Side-chain replacements in a minibinder against a DUF2004 protein

The target was a DUF2004 domain-containing protein from Bacillota.

Target sequence: MFNDEINGEFMEFKDANEGDFTWWSYVNMKSDIKTALGFAKFFYPDVIEVEGCFLLKDKFSEKYFDMWKKECQQNKVNIEKMMNLYQVKDFFHINIDEDENLEEQIQALGEVLQIFWSLSFKNRFPNREIVVSVFEEADGELFITVYEK

Starting binder sequence: MEPQDLIELMRRVVEAGKITNEALDEVLDNMIEVFDEHEVSSKDIERMLELVKEMEEIGKKQKDNPEVLPMIVVIRPFLRFRLKKAREAEAQ

Backbone model:
């Protein structure tokens, strides 16, 4: 999934404990039950279907949907691509700090999201062809979107 | 509203130094209106994208409102989508 070394804090705790420090230790120190349940909603996101479009529930707005319907000329796939479009680093913009490994961490998060979102949709909608796309724009920024073929 | 009026609105939002949901809703509503009523040039759209980037930087520092950057996510993709269309039209 990702190299442990991209998380310098994890490596520091592990070194301080002479290697007796696990990812479960890290989660226990840095999180709580409420946050863990929030991450469950993040990695296994709720969806809604509006006018046949497969949409992530937490981002849905009728204003945005009406806008993208017009811009995409009612094309279902293109509407889904735009409605479900996120820049990966923006998910944590409130608490994002400078880190020498930040770019690698963002890339790793994008890969993790692609894996979990794909598994979650395959589990919930096994007979539907739902694509989770992670891609980099020319400026180096990483994006994720979801659409149904 | 004219494209320059939208640019001025966005500039005032940046100058306020704090971004509210109400300010972003106003930008979005006027953006939709401007692009419905005008053929907006790529240069004007590029200026709008510069201002969106400044809004993002302000929003990243606002730890008391987690909704600011998610709202900007809609504005930025819309402008990028229209920039591509404007560049294609201008290349004709």
């Amino acid at each position: 999934m990702f190299n442990d070394e991209i998380n310098g804090e994890f490596m520091e705790f592990k070194d301080a404990n002479e290697g007796d420090f696990t990812w479960w230790s890290y989660v226990n120190m840095k999180s709580d039950i409420k946050t863990a349940l929030g991450f469950a909603k993040f990695f296994y996101p709720d969806v809604i279907e509006v006018e046949g479009c497969f949409l992530l529930k937490d981002k849905f707005s009728e204003k945005y949907f009406d806008m993208w319907k017009k811009e995409c000329q009612q094309n279902k796939v293109n509407i889904e691509k735009m409605m479900n479009l996120y820049q990966v680093k923006d998910f944590f913009h409130i608490n994002i700090d400078e880190d020498e490994n930040l770019e690698e961490q963002i890339q790793a998060l994008g890969e993790v999201l692609q894996i979990f979102w794909s598994l979650s949709f395959k589990n919930r909608f096994p007979n539907r062809e739902i694509v989770v796309s992670v891609f980099e724009e020319a400026d180096g920024e990483l994006f994720i979107t979801v659409y149904e073929k | 509203m004219e494209p320059q009026d939208l640019i001025e609105l966005m500039r005032r939002v940046v100058e306020a130094g704090k971004i509210t949901n109400e300010a972003l809703d106003e930008v979005l509503d006027n953006m939709i209106e401007v692009f419905d009523e005008h053929e907006v040039s790529s240069k004007d759209i590029e200026r709008m994208l510069e201002l969106v980037k400044e809004m993002e930087e302000i929003g990243k520092k606002q730890k008391d409102n987690p909704e600011v950057l998610p709202m900007i996510v809609v504005i930025r993709p819309f402008l990028r989508f229209r920039l591509k269309k404007a560049r294609e039209a201008e290349a004709q």

All structures and changes in binding described here were predicted by computation, and none was measured.

Trial 1 made the replacements Asp36Ala/Val73Ala in the starting binder. Asp36, in helix 2, had formed a salt bridge with target Lys70 while lying near the like-charged target Glu71, and Val73, in helix 4, had grazed target Asp90. Predicted binding was essentially unchanged, so the starting design remained the current lead. Ala36 had no lasting contact, and Ala73 still grazed Asp90. Removing an attraction and a repulsion together may have left the balance even.

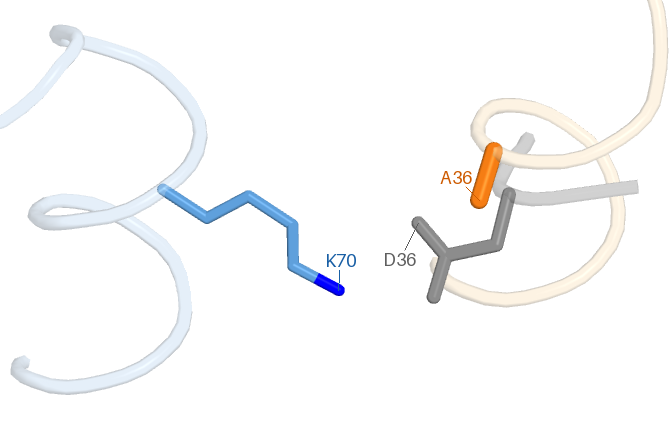
Asp36Ala is shown near target Lys70, with the old side chain in gray, the new one in orange and the target in blue. Throughout, dashed lines are the polar contacts of just the one model drawn; the discussion ignores those that don't recur across predictions.

Trial 2, Arg82Leu, changed a helix 4 residue that had made a salt bridge with target Glu71. The variant was predicted to bind more weakly and was set aside. It could not be placed reliably on the target, so its contacts were unknown, but a hydrocarbon side chain would be a poor partner for a carboxylate.

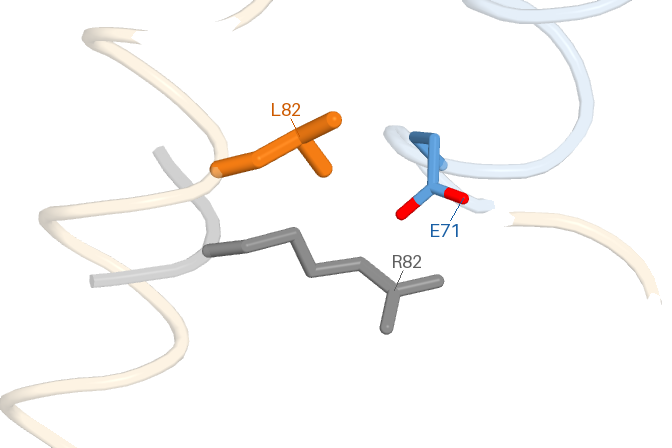
Arg82Leu is shown beside target Glu71.

In trial 3, Phe78Met replaced a helix 4 ring that had rested against target Met67, Trp68 and Glu71. The predicted effect on binding was negative, and Phe78 stayed. No dependable model of the complex emerged. Since methionine is also hydrophobic, the result suggested that this site favored the broad, rigid shape of the ring.

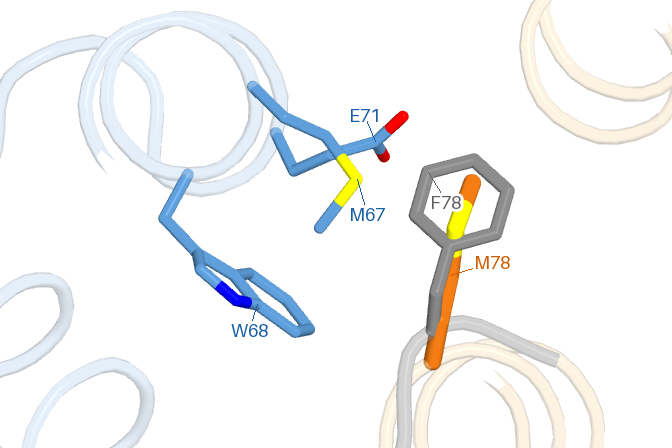
Phe78Met appears with target Met67, Trp68 and Glu71.

Trial 4 introduced Asp29Trp/Asp36Trp into helix 2, where the aspartates had paired with target Lys63 and Lys70, respectively. This was predicted to impair binding and was not kept. The bound arrangement was uncertain. Asp36 had been dispensable in trial 1, so the likelier causes were the bulk of the tryptophans or the loss of charge at position 29.

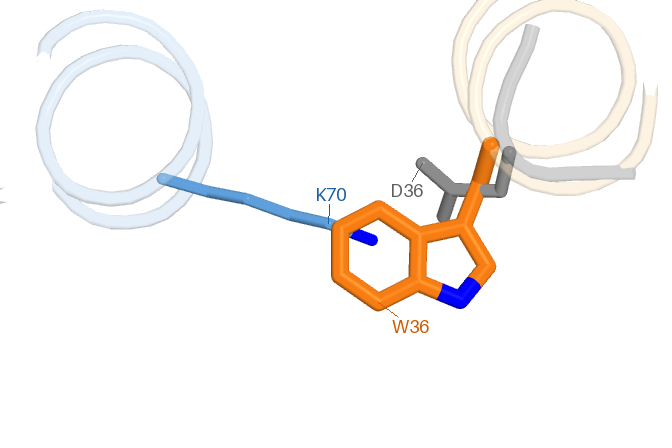
Asp36Trp is shown near target Lys70, with the variant laid onto the earlier design's pose.

Trial 5 tested Leu28Lys, at a helix 2 position that had lain against target Lys63 and Tyr64. Weaker binding was predicted, and the leucine was retained. Although no trustworthy placement was found, a plausible explanation was that lysine gave up nonpolar packing and brought a positive charge close to the target's own lysine.

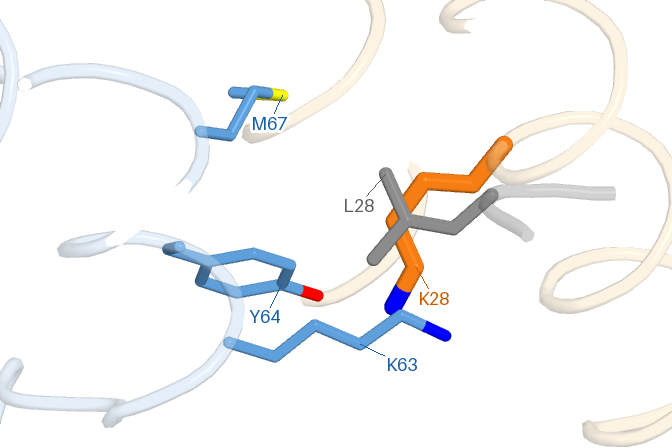
Leu28Lys is drawn with target Lys63, Tyr64 and Met67.

Trial 6, Lys63Arg/Pro66Ile, altered the binder loop before helix 4. The binder's Lys63 had leaned on target Ile94 and hydrogen-bonded to its backbone, while Pro66 had brushed target His93 and Ile94. The predicted effect was neutral, leaving the current lead in place. Neither new residue held a steady contact. Elsewhere, binder Val74 reached target Met67, and binder Glu56 approached the like-charged target Asp90. The loop contacts seemed either minor or easily compensated.

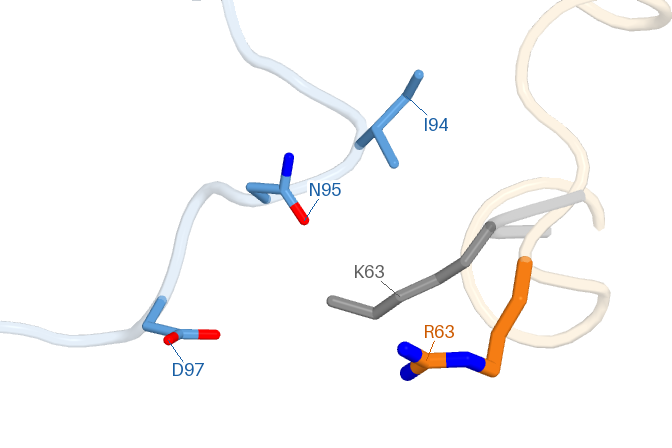
The binder's Lys63Arg is shown with target Ile94, Asn95 and Asp97.

Trial 7 combined Val74Phe/Arg82Asn in helix 4. Val74 had touched target Tyr64, and Arg82 had paired with target Glu71. The variant was predicted to bind more tightly and became the current lead. Phe74 spread across target Tyr64, Met67 and Trp68, whereas Asn82 only just reached Glu71. Binder Ile72 gained packing against target Tyr86 and Asp90, binder Leu28 shifted from target Tyr64 to Met67, and binder Asp29 lost its salt bridge. Binder Lys60 also moved clear of the like-charged target Lys89. Neither replacement could be credited alone, but comparison with trial 2 suggested that position 82 could do without a charge if it stayed polar.

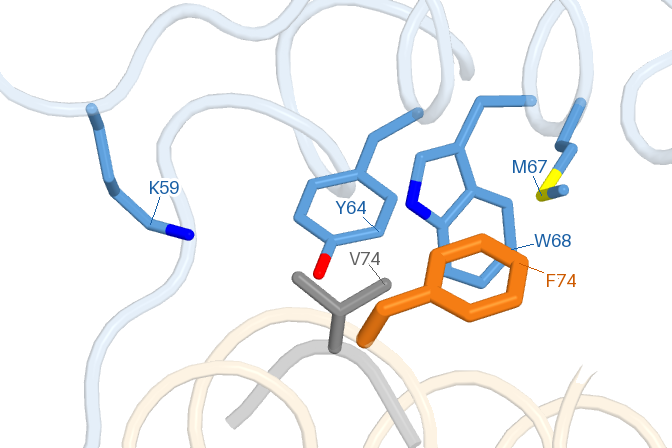
Val74Phe is shown among target Lys59, Tyr64, Met67 and Trp68.

In trial 8, Met71His changed a helix 4 residue with no persistent target contact. The predicted effect was strongly negative, and the methionine stayed. His71 formed a hydrogen bond to target Tyr64, and the surrounding contacts rearranged: binder Leu28 returned from target Met67 to Tyr64, binder Asp29 regained its salt bridge, and binder Ile72 left target Tyr86 and Asp90. These shifts did not explain so large a loss, but they showed that a new hydrogen bond need not improve a design.

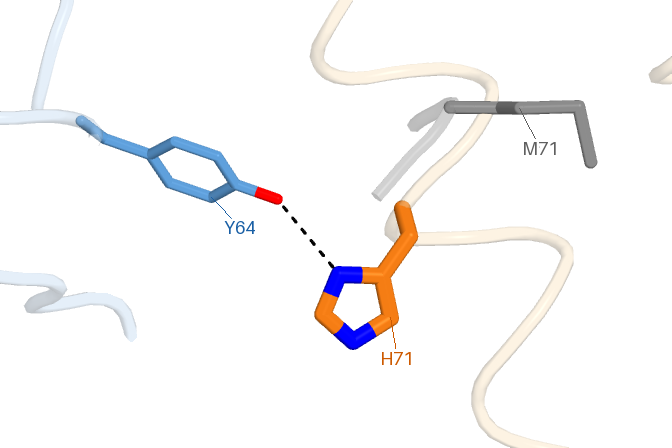
The binder's Met71His appears next to target Tyr64.

Trial 9 was Asp25Tyr/Phe78Lys. Asp25, in helix 2, had lightly touched target Lys63, and Phe78 had sat against target Trp68 and Glu71. The pair was predicted to bind far more weakly and was discarded. Its position on the target was unresolved. In light of trial 3, exchanging the ring for a flexible, charged chain was the likely cause, though Tyr25 may have contributed.

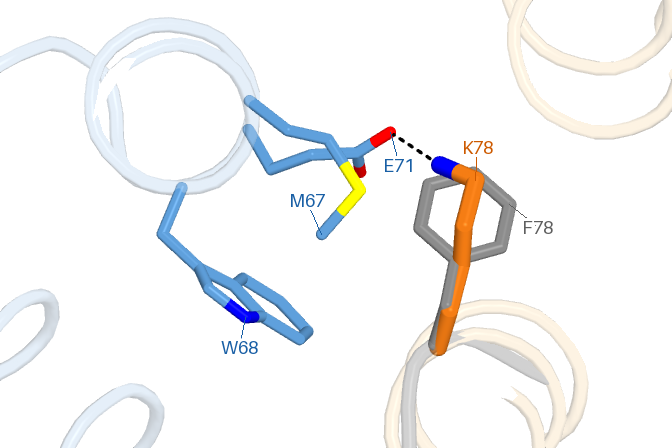
Phe78Lys is drawn with target Met67, Trp68 and Glu71.

Trial 10 placed Arg80Tyr/Lys85Met in helix 4. Arg80 had formed a salt bridge with target Asp139 and lain against target Phe143, while Lys85 had skimmed target Glu71. The replacements were predicted to impair binding, so neither was carried forward. Both new side chains lacked stable contacts. Removing positive charges that faced acidic target residues probably accounted for the loss.

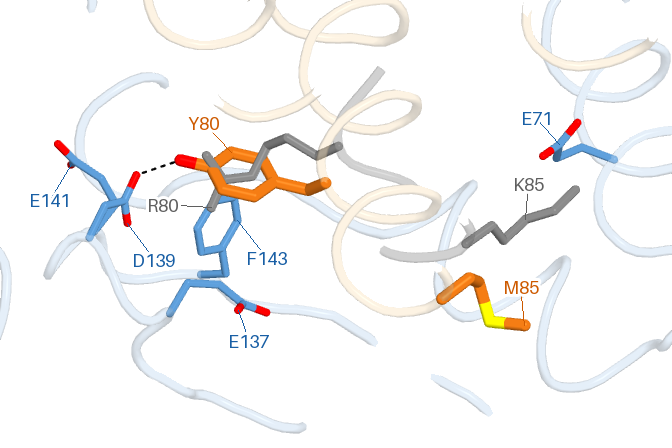
Arg80Tyr/Lys85Met is shown with target Glu71, Glu137, Asp139, Glu141 and Phe143.

Trial 11 tested Ile32Gly/Phe81Lys. Ile32, in helix 2, had contacted target Met67, and Phe81, in helix 4, had covered target Trp68, Glu71, Cys72 and Met82. Predicted binding weakened, and the current lead stood. Gly32 made no lasting contact. Lys81 lay along Glu71 and hydrogen-bonded to its backbone but left the rest of the patch. Lost nonpolar packing was a likely cost, and glycine may also have loosened its helix.

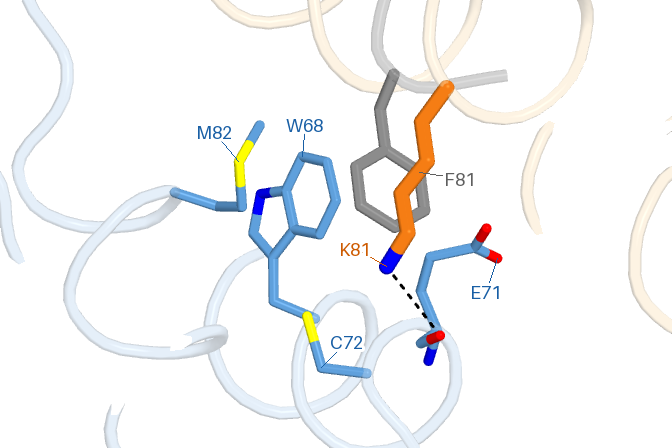
Phe81Lys appears among target Trp68, Glu71, Cys72 and Met82.

In trial 12, Val68Thr/Ile72Thr changed the early part of helix 4. Both residues had touched target His93, and Ile72 had also met target Tyr86 and Asp90. The variant was predicted to bind more weakly and was dropped. Thr68 had no steady partner, and Thr72 retained only Asp90. The more polar threonines presumably suited the target's rings, or the binder's own packing, less well.

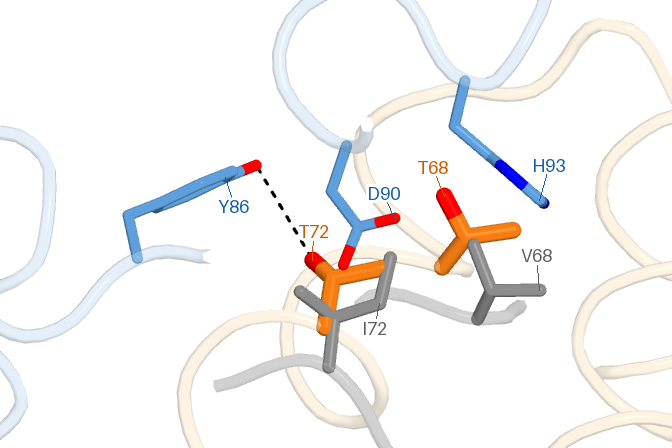
Val68Thr/Ile72Thr is drawn with target Tyr86, Asp90 and His93.

Trial 13 introduced Asp25Lys/Pro66Tyr. Asp25 had been at the edge of contact with target Lys63, and the loop residue Pro66 had no regular partner in the current lead. The predicted effect was negative, and both replacements were abandoned. Tyr66 settled against target Ile94, Lys25 found no partner, and binder Ile72 lost its target contacts. Charge repulsion may have played a part, since binder Glu56 drew near target Asp90 and position 25 now shared the charge of target Lys63.

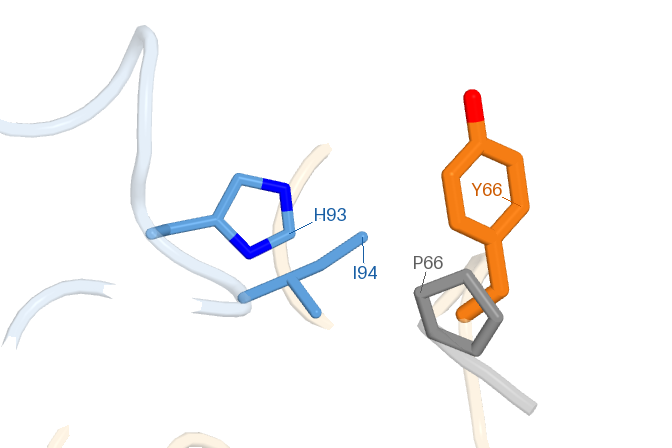
Pro66Tyr is shown beside target His93 and Ile94.

Trial 14 was Phe74Leu/Arg80Pro. Phe74 had spanned target Tyr64, Met67 and Trp68, and Arg80 had engaged target Asp139 and Phe143. This combination was predicted to impair binding severely and was rejected. No reliable complex was obtained. Proline was the stronger suspect, because it removed the charge and lacks the backbone NH that a helix needs, but the trial did not separate the replacements.

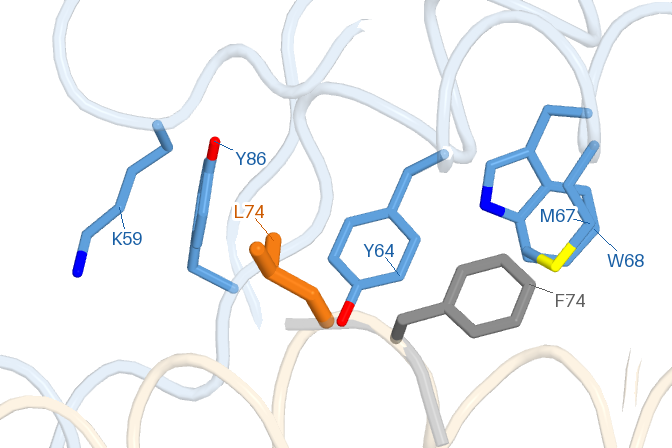
Phe74Leu appears with target Lys59, Tyr64, Met67, Trp68 and Tyr86.

Trial 15 made Pro77Asp/Arg80Lys in helix 4. Pro77 had made only glancing contact with target Trp68, Met82 and Leu85, while Arg80 had met target Asp139 and Phe143. The predicted effect was positive, and this variant became the current lead. Asp77 rested against Trp68, and Lys80 formed a salt bridge with target Glu137. Binder Lys63 packed against target Ile94, while binder Ile72 lost its target contacts, which were evidently not essential. Removing a proline may have steadied the helix while lysine preserved the attraction to the acidic patch, although their separate contributions were unknown.

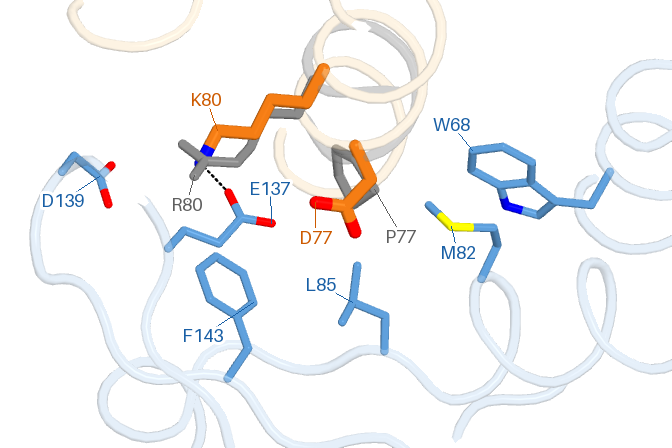
Pro77Asp/Arg80Lys is shown with target Trp68, Met82, Leu85, Glu137, Asp139 and Phe143.

In trial 16, Leu69Arg/Met71Leu changed helix 4 residues that had packed against target His93 and brushed target Tyr64, respectively. Predicted binding stayed about level, and the pair was not adopted. Arg69 kept the His93 contact and added a salt bridge to target Asp90, while Leu71 behaved much like methionine. Any gain may have been offset elsewhere, as binder Ile32, Lys63 and Lys85 lost their respective contacts with target Met67, Ile94 and Glu71.

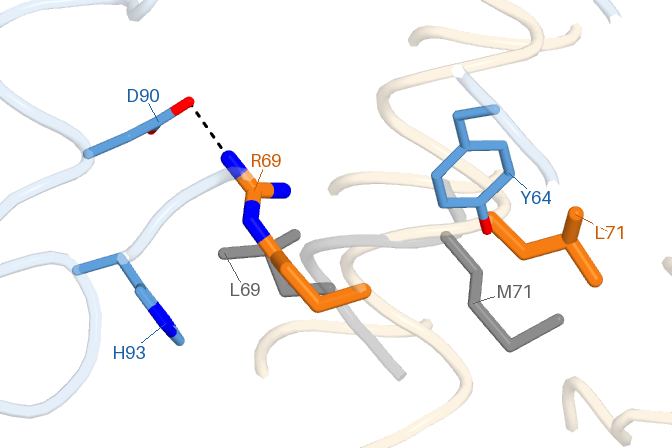
Leu69Arg/Met71Leu is drawn with target Tyr64, Asp90 and His93.

Trial 17 tested Leu69Glu/Lys80Glu. Leu69 had lain against target His93, and Lys80 had paired with target Glu137. The variant was predicted to bind more weakly, so the current lead was kept. Glu69 still touched His93 but sat near the like-charged target Asp90, and Glu80 had no stable contact. Binder Lys84 took over the bridge to Glu137, apparently too little to compensate for putting acids opposite acids.

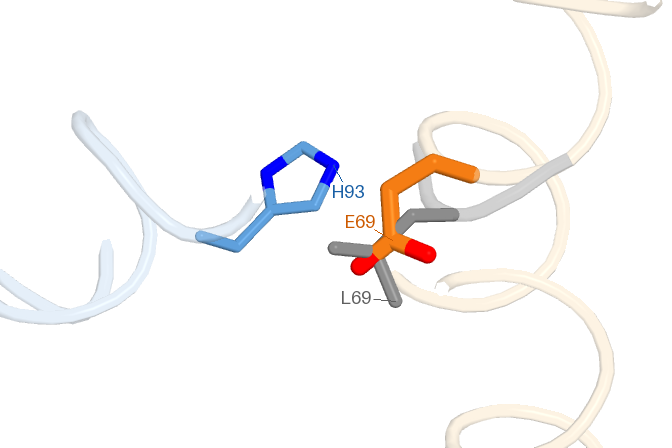
Leu69Glu is shown next to target His93.

Trial 18, Phe74Val, restored the starting residue where the ring had contacted target Tyr64, Met67 and Trp68. It was predicted to improve binding and was carried forward. Val74 touched only Tyr64, but binder Phe78 gained packing against Met67 and Trp68, and binder Leu28 moved from Met67 to Tyr64. The smaller residue probably gave Phe78 room to settle. This also hinted that Asn82 had supplied the gain in trial 7, although positions 77 and 80 had changed since then.

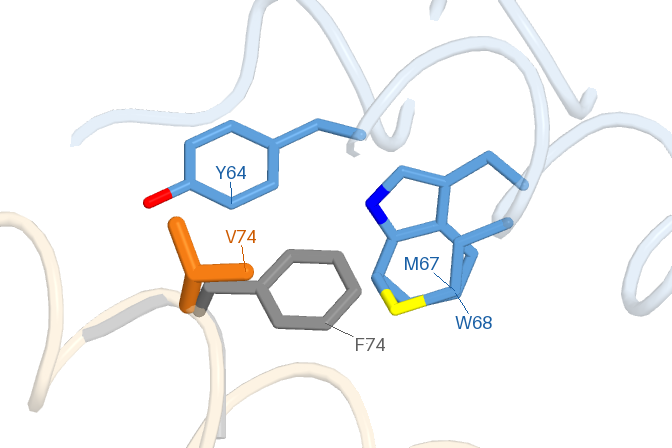
Phe74Val appears with target Tyr64, Met67 and Trp68.

The design from trial 18 was the best overall. It differed from the start by Pro77Asp/Arg80Lys/Arg82Asn and was predicted to bind far more tightly. In its confidently modelled interface, Asp77 lay against target Leu85, Lys80 paired with target Glu137, and Asn82 hydrogen-bonded to target Glu71.

Final binder sequence: MEPQDLIELMRRVVEAGKITNEALDEVLDNMIEVFDEHEVSSKDIERMLELVKEMEEIGKKQKDNPEVLPMIVVIRDFLKFNLKKAREAEAQ

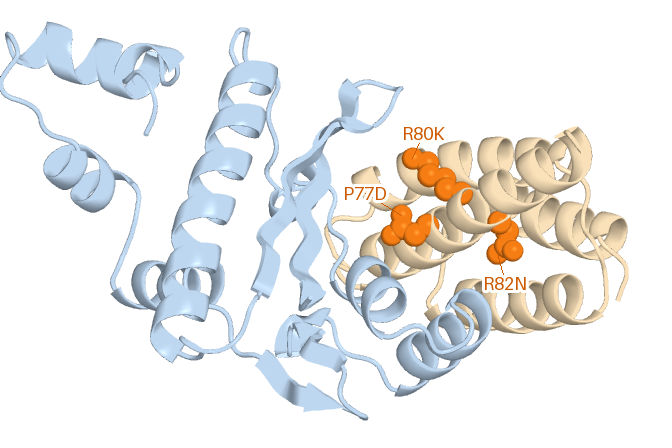
The whole final complex is shown with the target in pale blue, the binder in pale orange and the side chains that differ from the start as orange spheres.

The predictions favored an interface carried by binder helix 4, with aromatic rings at positions 78 and 81 covering the target surface formed by Met67, Trp68, Glu71, Cys72 and Met82. A compact valine at binder position 74 suited target Tyr64, and the nonpolar Leu28 and Ile32 of helix 2 extended the packing over target Tyr64 and Met67. Around this core, the favored binder had a positive residue at 80 facing target Glu137 and Asp139, a polar residue at 82 facing target Glu71, and aspartate in place of proline at 77. Binder Arg76 engaged target Gln87 and Asp90, though its importance was never tested.

The predictions argued against lysine at binder positions 28, 78 and 81, methionine at 78, histidine at 71 and leucine at 82. Paired replacements also cautioned against tryptophans at 29 and 36, threonines at 68 and 72, acids at 69 and 80, and tyrosine or proline at 80. A side chain that fitted well with its neighbors could be favored over one that touched more of the target itself.